Student: The target is MepB from Microbacteriaceae: MRTLRARHRDCSEPSADATNADYGAQTLTIDGLTARLRIGRVTPRKVGLFVAVWERGDDGTTRPFAAEGDTELLLVIVRDDAQLGLFTFPRRALCEHGILSVAGEGGKRGFRLYPPWSETSSAQARRTQQWQQGYFETISDLPA

The starting nanobody, numbered sequentially, is: EVQLVESGGGLVQAGGSLRLSCVASGITIKNRLLAWYRQPPGNERDWVATIFVRFTGYADSVKGRFTVSRDNAKNTLYLQMNSLEPEDTATYYCWDFFKDIWGQGTLVTVSS

Backbone model:
Amino acid sequence: MRTLRARHRDCSEPSADATNADYGAQTLTIDGLTARLRIGRVTPRKVGLFVAVWERGDDGTTRPFAAEGDTELLLVIVRDDAQLGLFTFPRRALCEHGILSVAGEGGKRGFRLYPPWSETSSAQARRTQQWQQGYFETISDLPA
Amino acid sequence: EVQLVESGGGLVQAGGSLRLSCVASGITIKNRLLAWYRQPPGNERDWVATIFVRFTGYADSVKGRFTVSRDNAKNTLYLQMNSLEPEDTATYYCWDFFKDIWGQGTLVTVSS
Repeated sequence: MRTLRARHRDCSEPSADATNADYGAQTLTIDGLTARLRIGRVTPRKVGLFVAVWERGDDGTTRPFAAEGDTELLLVIVRDDAQLGLFTFPRRALCEHGILSVAGEGGKRGFRLYPPWSETSSAQARRTQQWQQGYFETISDLPA
Repeated sequence: EVQLVESGGGLVQAGGSLRLSCVASGITIKNRLLAWYRQPPGNERDWVATIFVRFTGYADSVKGRFTVSRDNAKNTLYLQMNSLEPEDTATYYCWDFFKDIWGQGTLVTVSS
């Protein structure tokens, strides 16, 4: 069993890379649906956030989540200085937008996120933000 | 200063139940990502259960026996442990993802 024990590092030495891998091992459930949890990363000089959505196989290689797998929801925490939000993407949305692989083909190891507070300008970014907003909720009870 | 303090551990016979508490100060636990871990004697710390917003998750070894919950009014995270087995003997810790802080732990001993 993979554990969050890798995150018991000394508080003086920050590490950003292990967080998504650790949370990818946890299975969360709502109404019987299996979910994976990820953290959106703000990227410098680009609007929005990026999220890694890969898993490590038994052979140590990484791959996109598979549509044939057991993942029914992808939860992505997103944050700016003032706000915390949560995307809850069902399998159907992930397939429709090419995020999950099908029969070992396609899929993405990561993709862009545009919460409502992102000021998108390109047509592609606006289109992505539009479909993503249907899966977004603000988590307003965390003080800054 | 953010602090997590576990309590409720103790000695219990196999098949028994305990409820662990983790009282938080310096943060409001509502909607936060919080988890329970346990460290069996001489072993590494293992994930037990997670609660985040409306979502919960459990390690396979405790699924169906343990329940994680929170009481926002008391700012307290709970772990209800039923049908305890000797293999559940461990020091139990609560953890907050956002601050990356741990409590001091509470010892649970399950005798056969």

Tutor: All structures and binding outcomes here are computed predictions, not measurements.

Student: The first step is N31D+V53R. Binder Asn31 rests on target Ile139, which Val53 only grazes. Is the variant predicted to strengthen or weaken binding?

Tutor: To strengthen it greatly, so it becomes the parent. The binder shifts, and Arg53 takes over from its neighbor Arg54 in a salt bridge with target Glu137. That pairing may outweigh placing Asp31 near the target's like-charged Asp141.

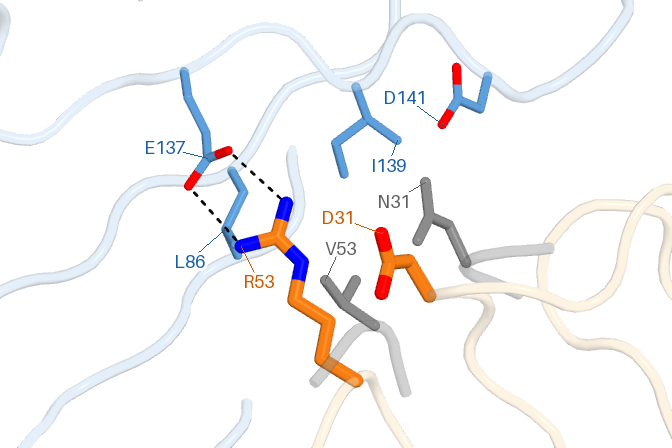
N31D+V53R, with old side chains gray, new ones orange, and target residues including Glu137, Ile139 and Asp141 blue. The close-ups each come from a single predicted structure, whose polar contacts are dashed; the text counts only contacts that most of the models share.

Student: Binder Lys30 has no steady partner, while Phe97 lies against target Tyr23, Ile39 and Ile77. Would K30S+F97L improve on the parent?

Tutor: No, it's predicted to be a lateral change, and the parent stays. Leu97 keeps only Ile39, suggesting that the aromatic ring is dispensable.

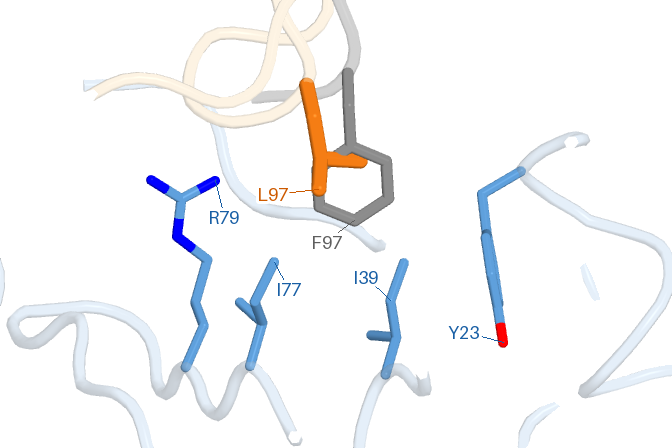
F97L beside target Tyr23, Ile39 and Ile77.

Student: Binder Arg32 leans on target Leu142, and Asp100 has no stable contact. Is R32H+D100N bad news for binding?

Tutor: No, predicted binding rises, and both mutations carry forward. His32 just brushes target Asp141, and Asn100 target Leu4, so the contacts don't explain the gain.

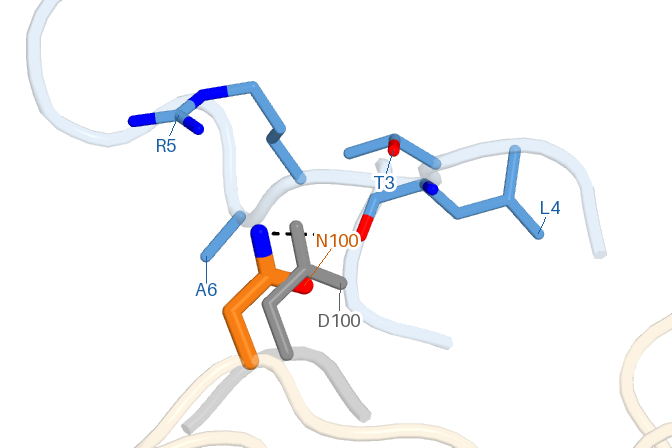
D100N near target Thr3, Leu4 and Arg5.

Student: Does I29V+F97E+K99A strengthen binding? Binder Ile29 has no steady partner, Phe97 meets target Tyr23 and Ile39, and Lys99 grazes target Asp141.

Tutor: Yes, predicted binding strengthens, making this the parent. In a shifted pose, Glu97 lies against target Ile77 and forms a salt bridge and a backbone hydrogen bond with target Arg79. Binder Ala99, Val2 and Ile27 gather on target Pro143. Both charge pairing and nonpolar packing plausibly contribute.

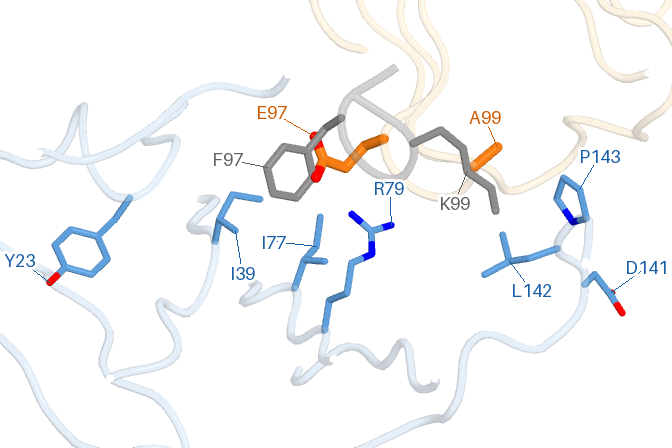
F97E+K99A with target Ile77, Arg79 and Pro143.

Student: Binder Gly57 skims target Thr27 and Leu28, and Asn100 skims target Met1 and Arg79. Does G57R+N100L enhance binding?

Tutor: No, it sharply reduces predicted binding. No reliable pose emerges, so crowding from replacing tiny glycine is only a guess.

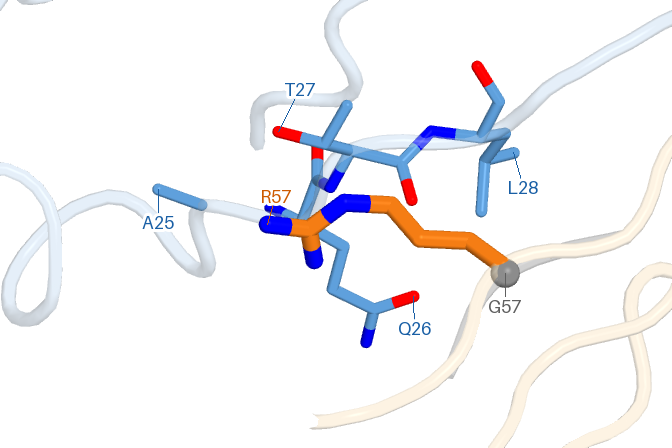
G57R laid onto the parent's pose, near target Thr27 and Leu28.

Student: Estimate whether T50S+G57N improves, impairs or maintains binding. It changes that glycine and binder Thr50, which hydrogen-bonds to target Gln26 and touches Leu28.

Tutor: It likely impairs binding severely, and the model cannot place the binder with confidence. Serine lacks threonine's methyl group and asparagine adds bulk at 57; either could matter.

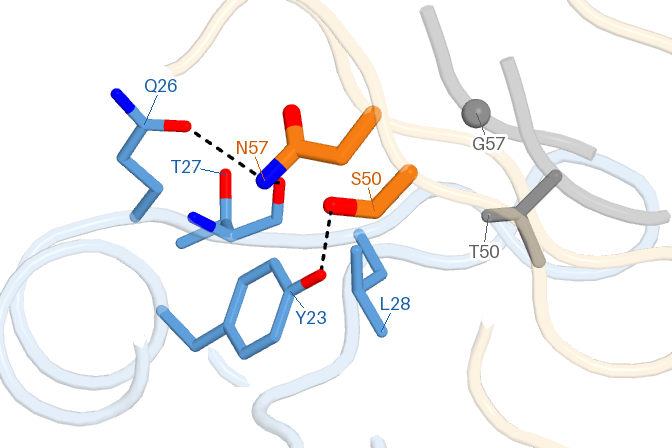
T50S+G57N beside target Gln26, Thr27 and Leu28.

Student: Binder Phe55 nestles among target Leu28, Ile30, Ala35, Leu73 and Leu75, while Tyr58 brushes target Thr27. Is F55G+Y58K predicted to strengthen or weaken binding?

Tutor: To weaken it greatly. The pose moves, Gly55 merely grazes target Thr29 and Ile30, and Lys58 finds no steady partner. Emptying that hydrophobic pocket is the likely cost.

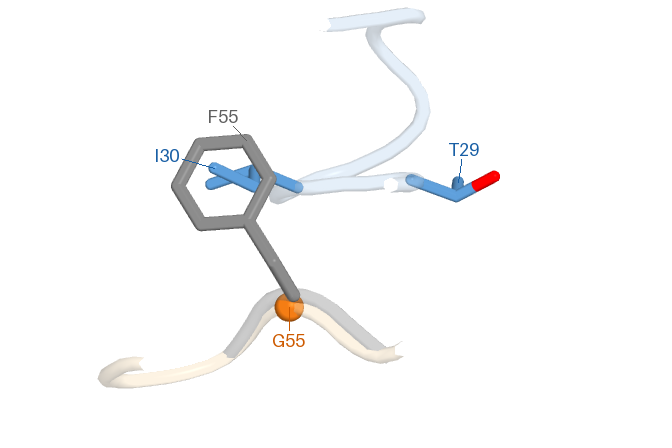
F55G near target Thr29 and Ile30, with the parent laid onto the new pose.

Student: Would H32A+E97W+A99W improve on the parent? Binder His32 now hydrogen-bonds to target Asp141's backbone, Glu97 holds target Ile77 and Arg79, and Ala99 meets target Pro143.

Tutor: No, it's a large predicted setback. The binder shifts, with Trp97 on target Ile39 and Ile77 and Trp99 on Pro143. The bonds from positions 32 and 97 disappear, and bulk apparently cannot replace them.

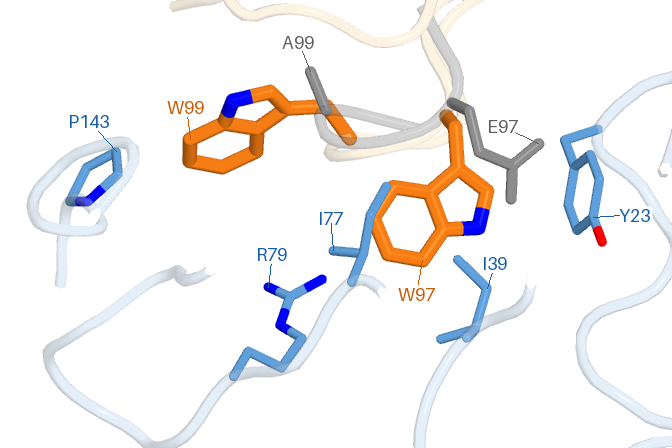
E97W+A99W near target Ile77, Arg79 and Pro143, with the parent laid onto the new pose.

Student: Is L33K+F55Y+N100I bad news? Binder Leu33 touches target Leu37, Phe55 fills its pocket, and Asn100 skims target Met1 and Arg79.

Tutor: Yes, predicted binding suffers badly, with no trustworthy pose to inspect. Perhaps these greasy surfaces tolerate a charge or a hydroxyl poorly.

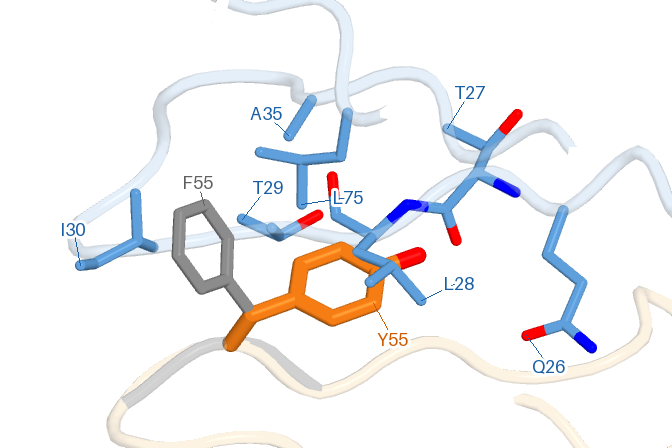
F55Y laid onto the parent's pose, among target Leu28, Ile30 and Leu75.

Student: Does T50V+F55L strengthen binding? Binder Thr50 contacts target Gln26 and Leu28, and Phe55 occupies the pocket.

Tutor: No, predicted binding gets weaker. In an altered pose, Val50 meets target Tyr23 and Leu28 but lacks the hydroxyl to bond with Gln26. Leu55 keeps target Leu28, Ile30 and Leu75 but misses Ala35 and Leu73, probably underfilling the pocket.

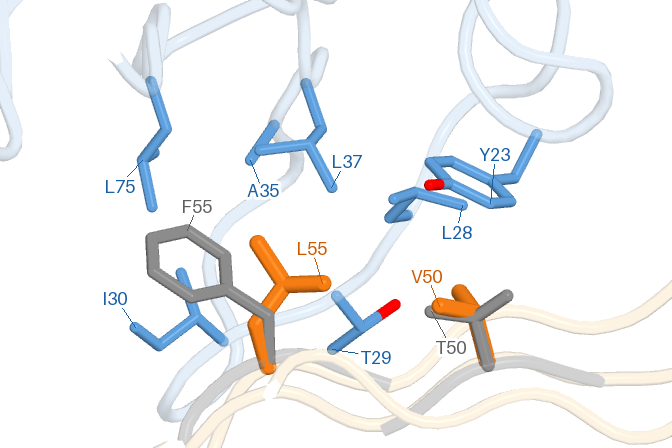
T50V+F55L near target Tyr23, Leu28 and Ile30, with the parent laid onto the new pose.

Student: Does F55W+A99Y+N100G enhance binding? It replaces the binder's pocket phenylalanine, its alanine on target Pro143 and its lightly engaged Asn100.

Tutor: No, modelled binding drops steeply. Trp55 keeps the pocket contacts and adds target Thr29 and Leu33, Tyr99 adds target Leu142, and Gly100 has no steady contact. However, binder Val2 and Ile27 leave Pro143, and His32 loses its hydrogen bond. Larger residues may touch more while spoiling the surrounding fit.

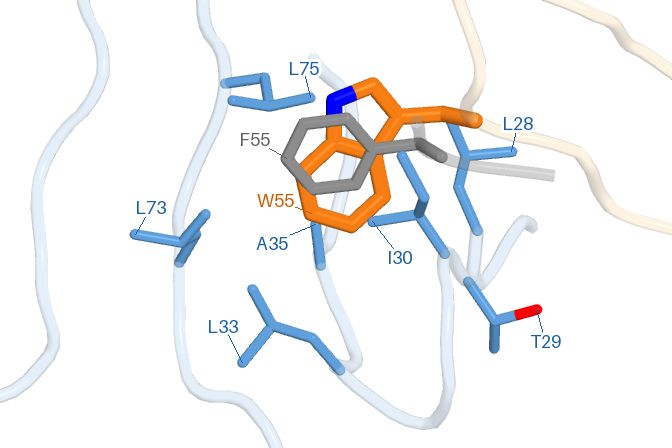
F55W among target Leu28, Ile30, Leu33 and Leu75.

Student: What's your estimate for K30S+E97R+N100D? Binder Lys30 is unengaged, Glu97 pairs with target Arg79, and Asn100 skims target Met1 and Arg79.

Tutor: It likely impairs binding greatly. The binder moves, Arg97 only brushes target Arg7 and Ile39, and Asp100 sits near target Asp10. The lost salt bridge and like-charge repulsion are plausible causes.

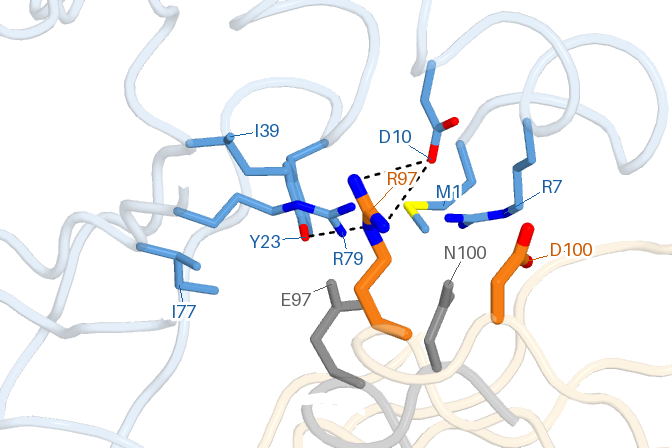
E97R+N100D near target Arg7, Asp10 and Arg79.

Student: Binder His32 bonds to target Asp141's backbone, and Arg53 pairs with target Glu137. Is H32N+R53K predicted to strengthen or weaken binding?

Tutor: To weaken it greatly. Lys53 keeps the salt bridge and adds target Leu86, but Asn32 only grazes target Pro143. As the pose shifts, binder Glu97 loses its Ile77 contact and backbone bond to Arg79, so mild-looking mutations may act at a distance.

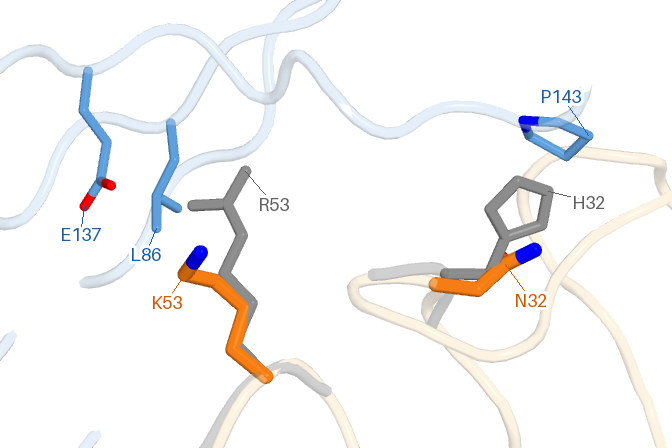
H32N+R53K near target Leu86, Glu137 and Pro143, with the parent laid onto the new pose.

Student: Would T56I+E97F be an improvement? Binder Thr56 bonds backbone to backbone with target Thr29, and Glu97 engages target Ile77 and Arg79.

Tutor: No, a major setback is predicted. Ile56 keeps the backbone bond, but the binder shifts and Phe97 rests only on target Ile39. Losing Arg79 again seems costly.

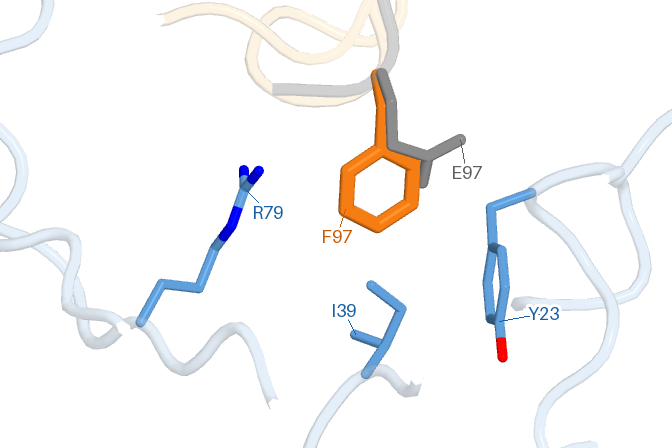
E97F near target Tyr23, Ile39 and Arg79, with the parent laid onto the new pose.

Student: Binder Arg54 lies on target Ile30 and pairs with target Asp31, while Tyr58 brushes target Thr27. Is R54H+Y58R bad news?

Tutor: Yes, predicted binding suffers. Arg58 still brushes Thr27 and His54 keeps Ile30, but the salt bridge goes, as does binder His32's hydrogen bond. Mostly neutral histidine is probably a poorer partner for aspartate.

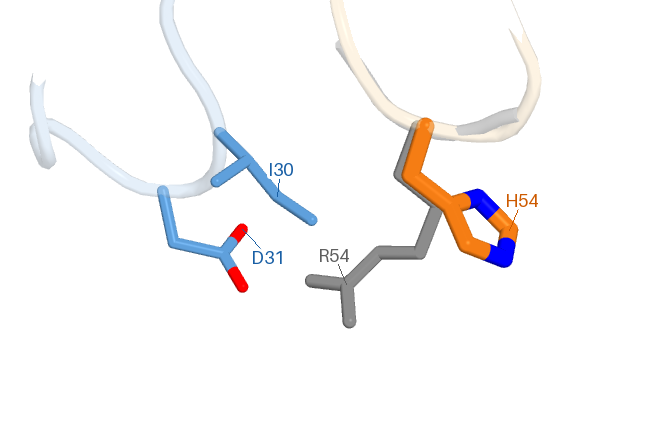
R54H beside target Ile30 and Asp31.

Student: Does T28N+D31K+E97D strengthen binding? The binder's Thr28 and Asp31 lack steady partners, and Glu97 holds target Ile77 and Arg79.

Tutor: No, predicted binding gets much weaker. The pose shifts, with Lys31 against target Asp141 and Asn28 grazing it. Asp97 keeps both bonds to Arg79 but loses Ile77. Glutamate's length may therefore matter, though the other mutations could be responsible.

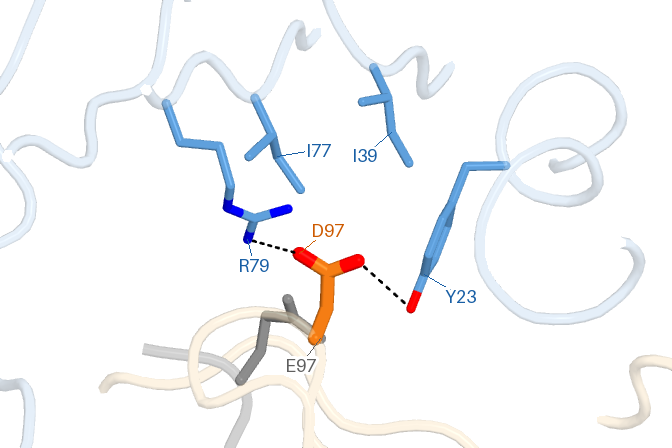
E97D beside target Ile77 and Arg79.

Student: Which design comes out best overall?

Tutor: The parent from the fourth step, N31D+V53R+R32H+D100N+I29V+F97E+K99A, which is predicted to bind far better than the start: EVQLVESGGGLVQAGGSLRLSCVASGITVKDHLLAWYRQPPGNERDWVATIFRRFTGYADSVKGRFTVSRDNAKNTLYLQMNSLEPEDTATYYCWDEFANIWGQGTLVTVSS

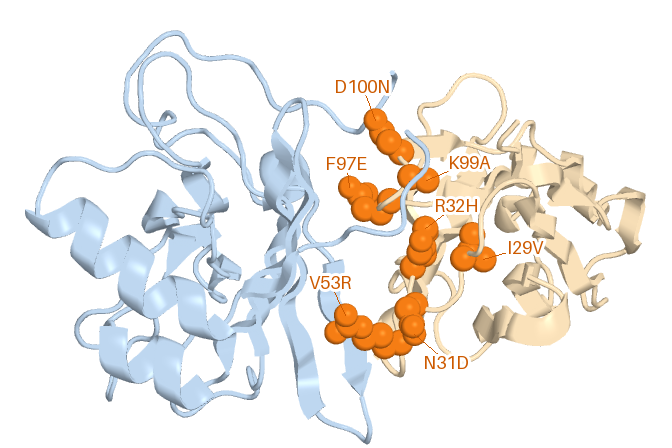
The final complex, with the target pale blue, the binder pale orange and mutated side chains as orange spheres.

Student: So what does this target want from a binder?

Tutor: The predictions favor snug hydrophobic packing on its strands. Binder Phe55 fills the pocket around target Leu28 and Ile30, Phe52 covers target Leu75 and Leu86, and Phe98 covers target Ile77, Leu84 and Ile139. They also favor matched charges, pairing binder Glu97, Arg53 and Arg54 with target Arg79, Glu137 and Asp31, respectively. Binder His32, Thr50 and the Thr56 backbone supply hydrogen bonds, while small Ala99 suits target Pro143.

They argue against resizing binder Phe55, enlarging Gly57 or Ala99, or replacing Glu97, even with aspartate. Because the mutations come in groups, each single-position preference remains an inference.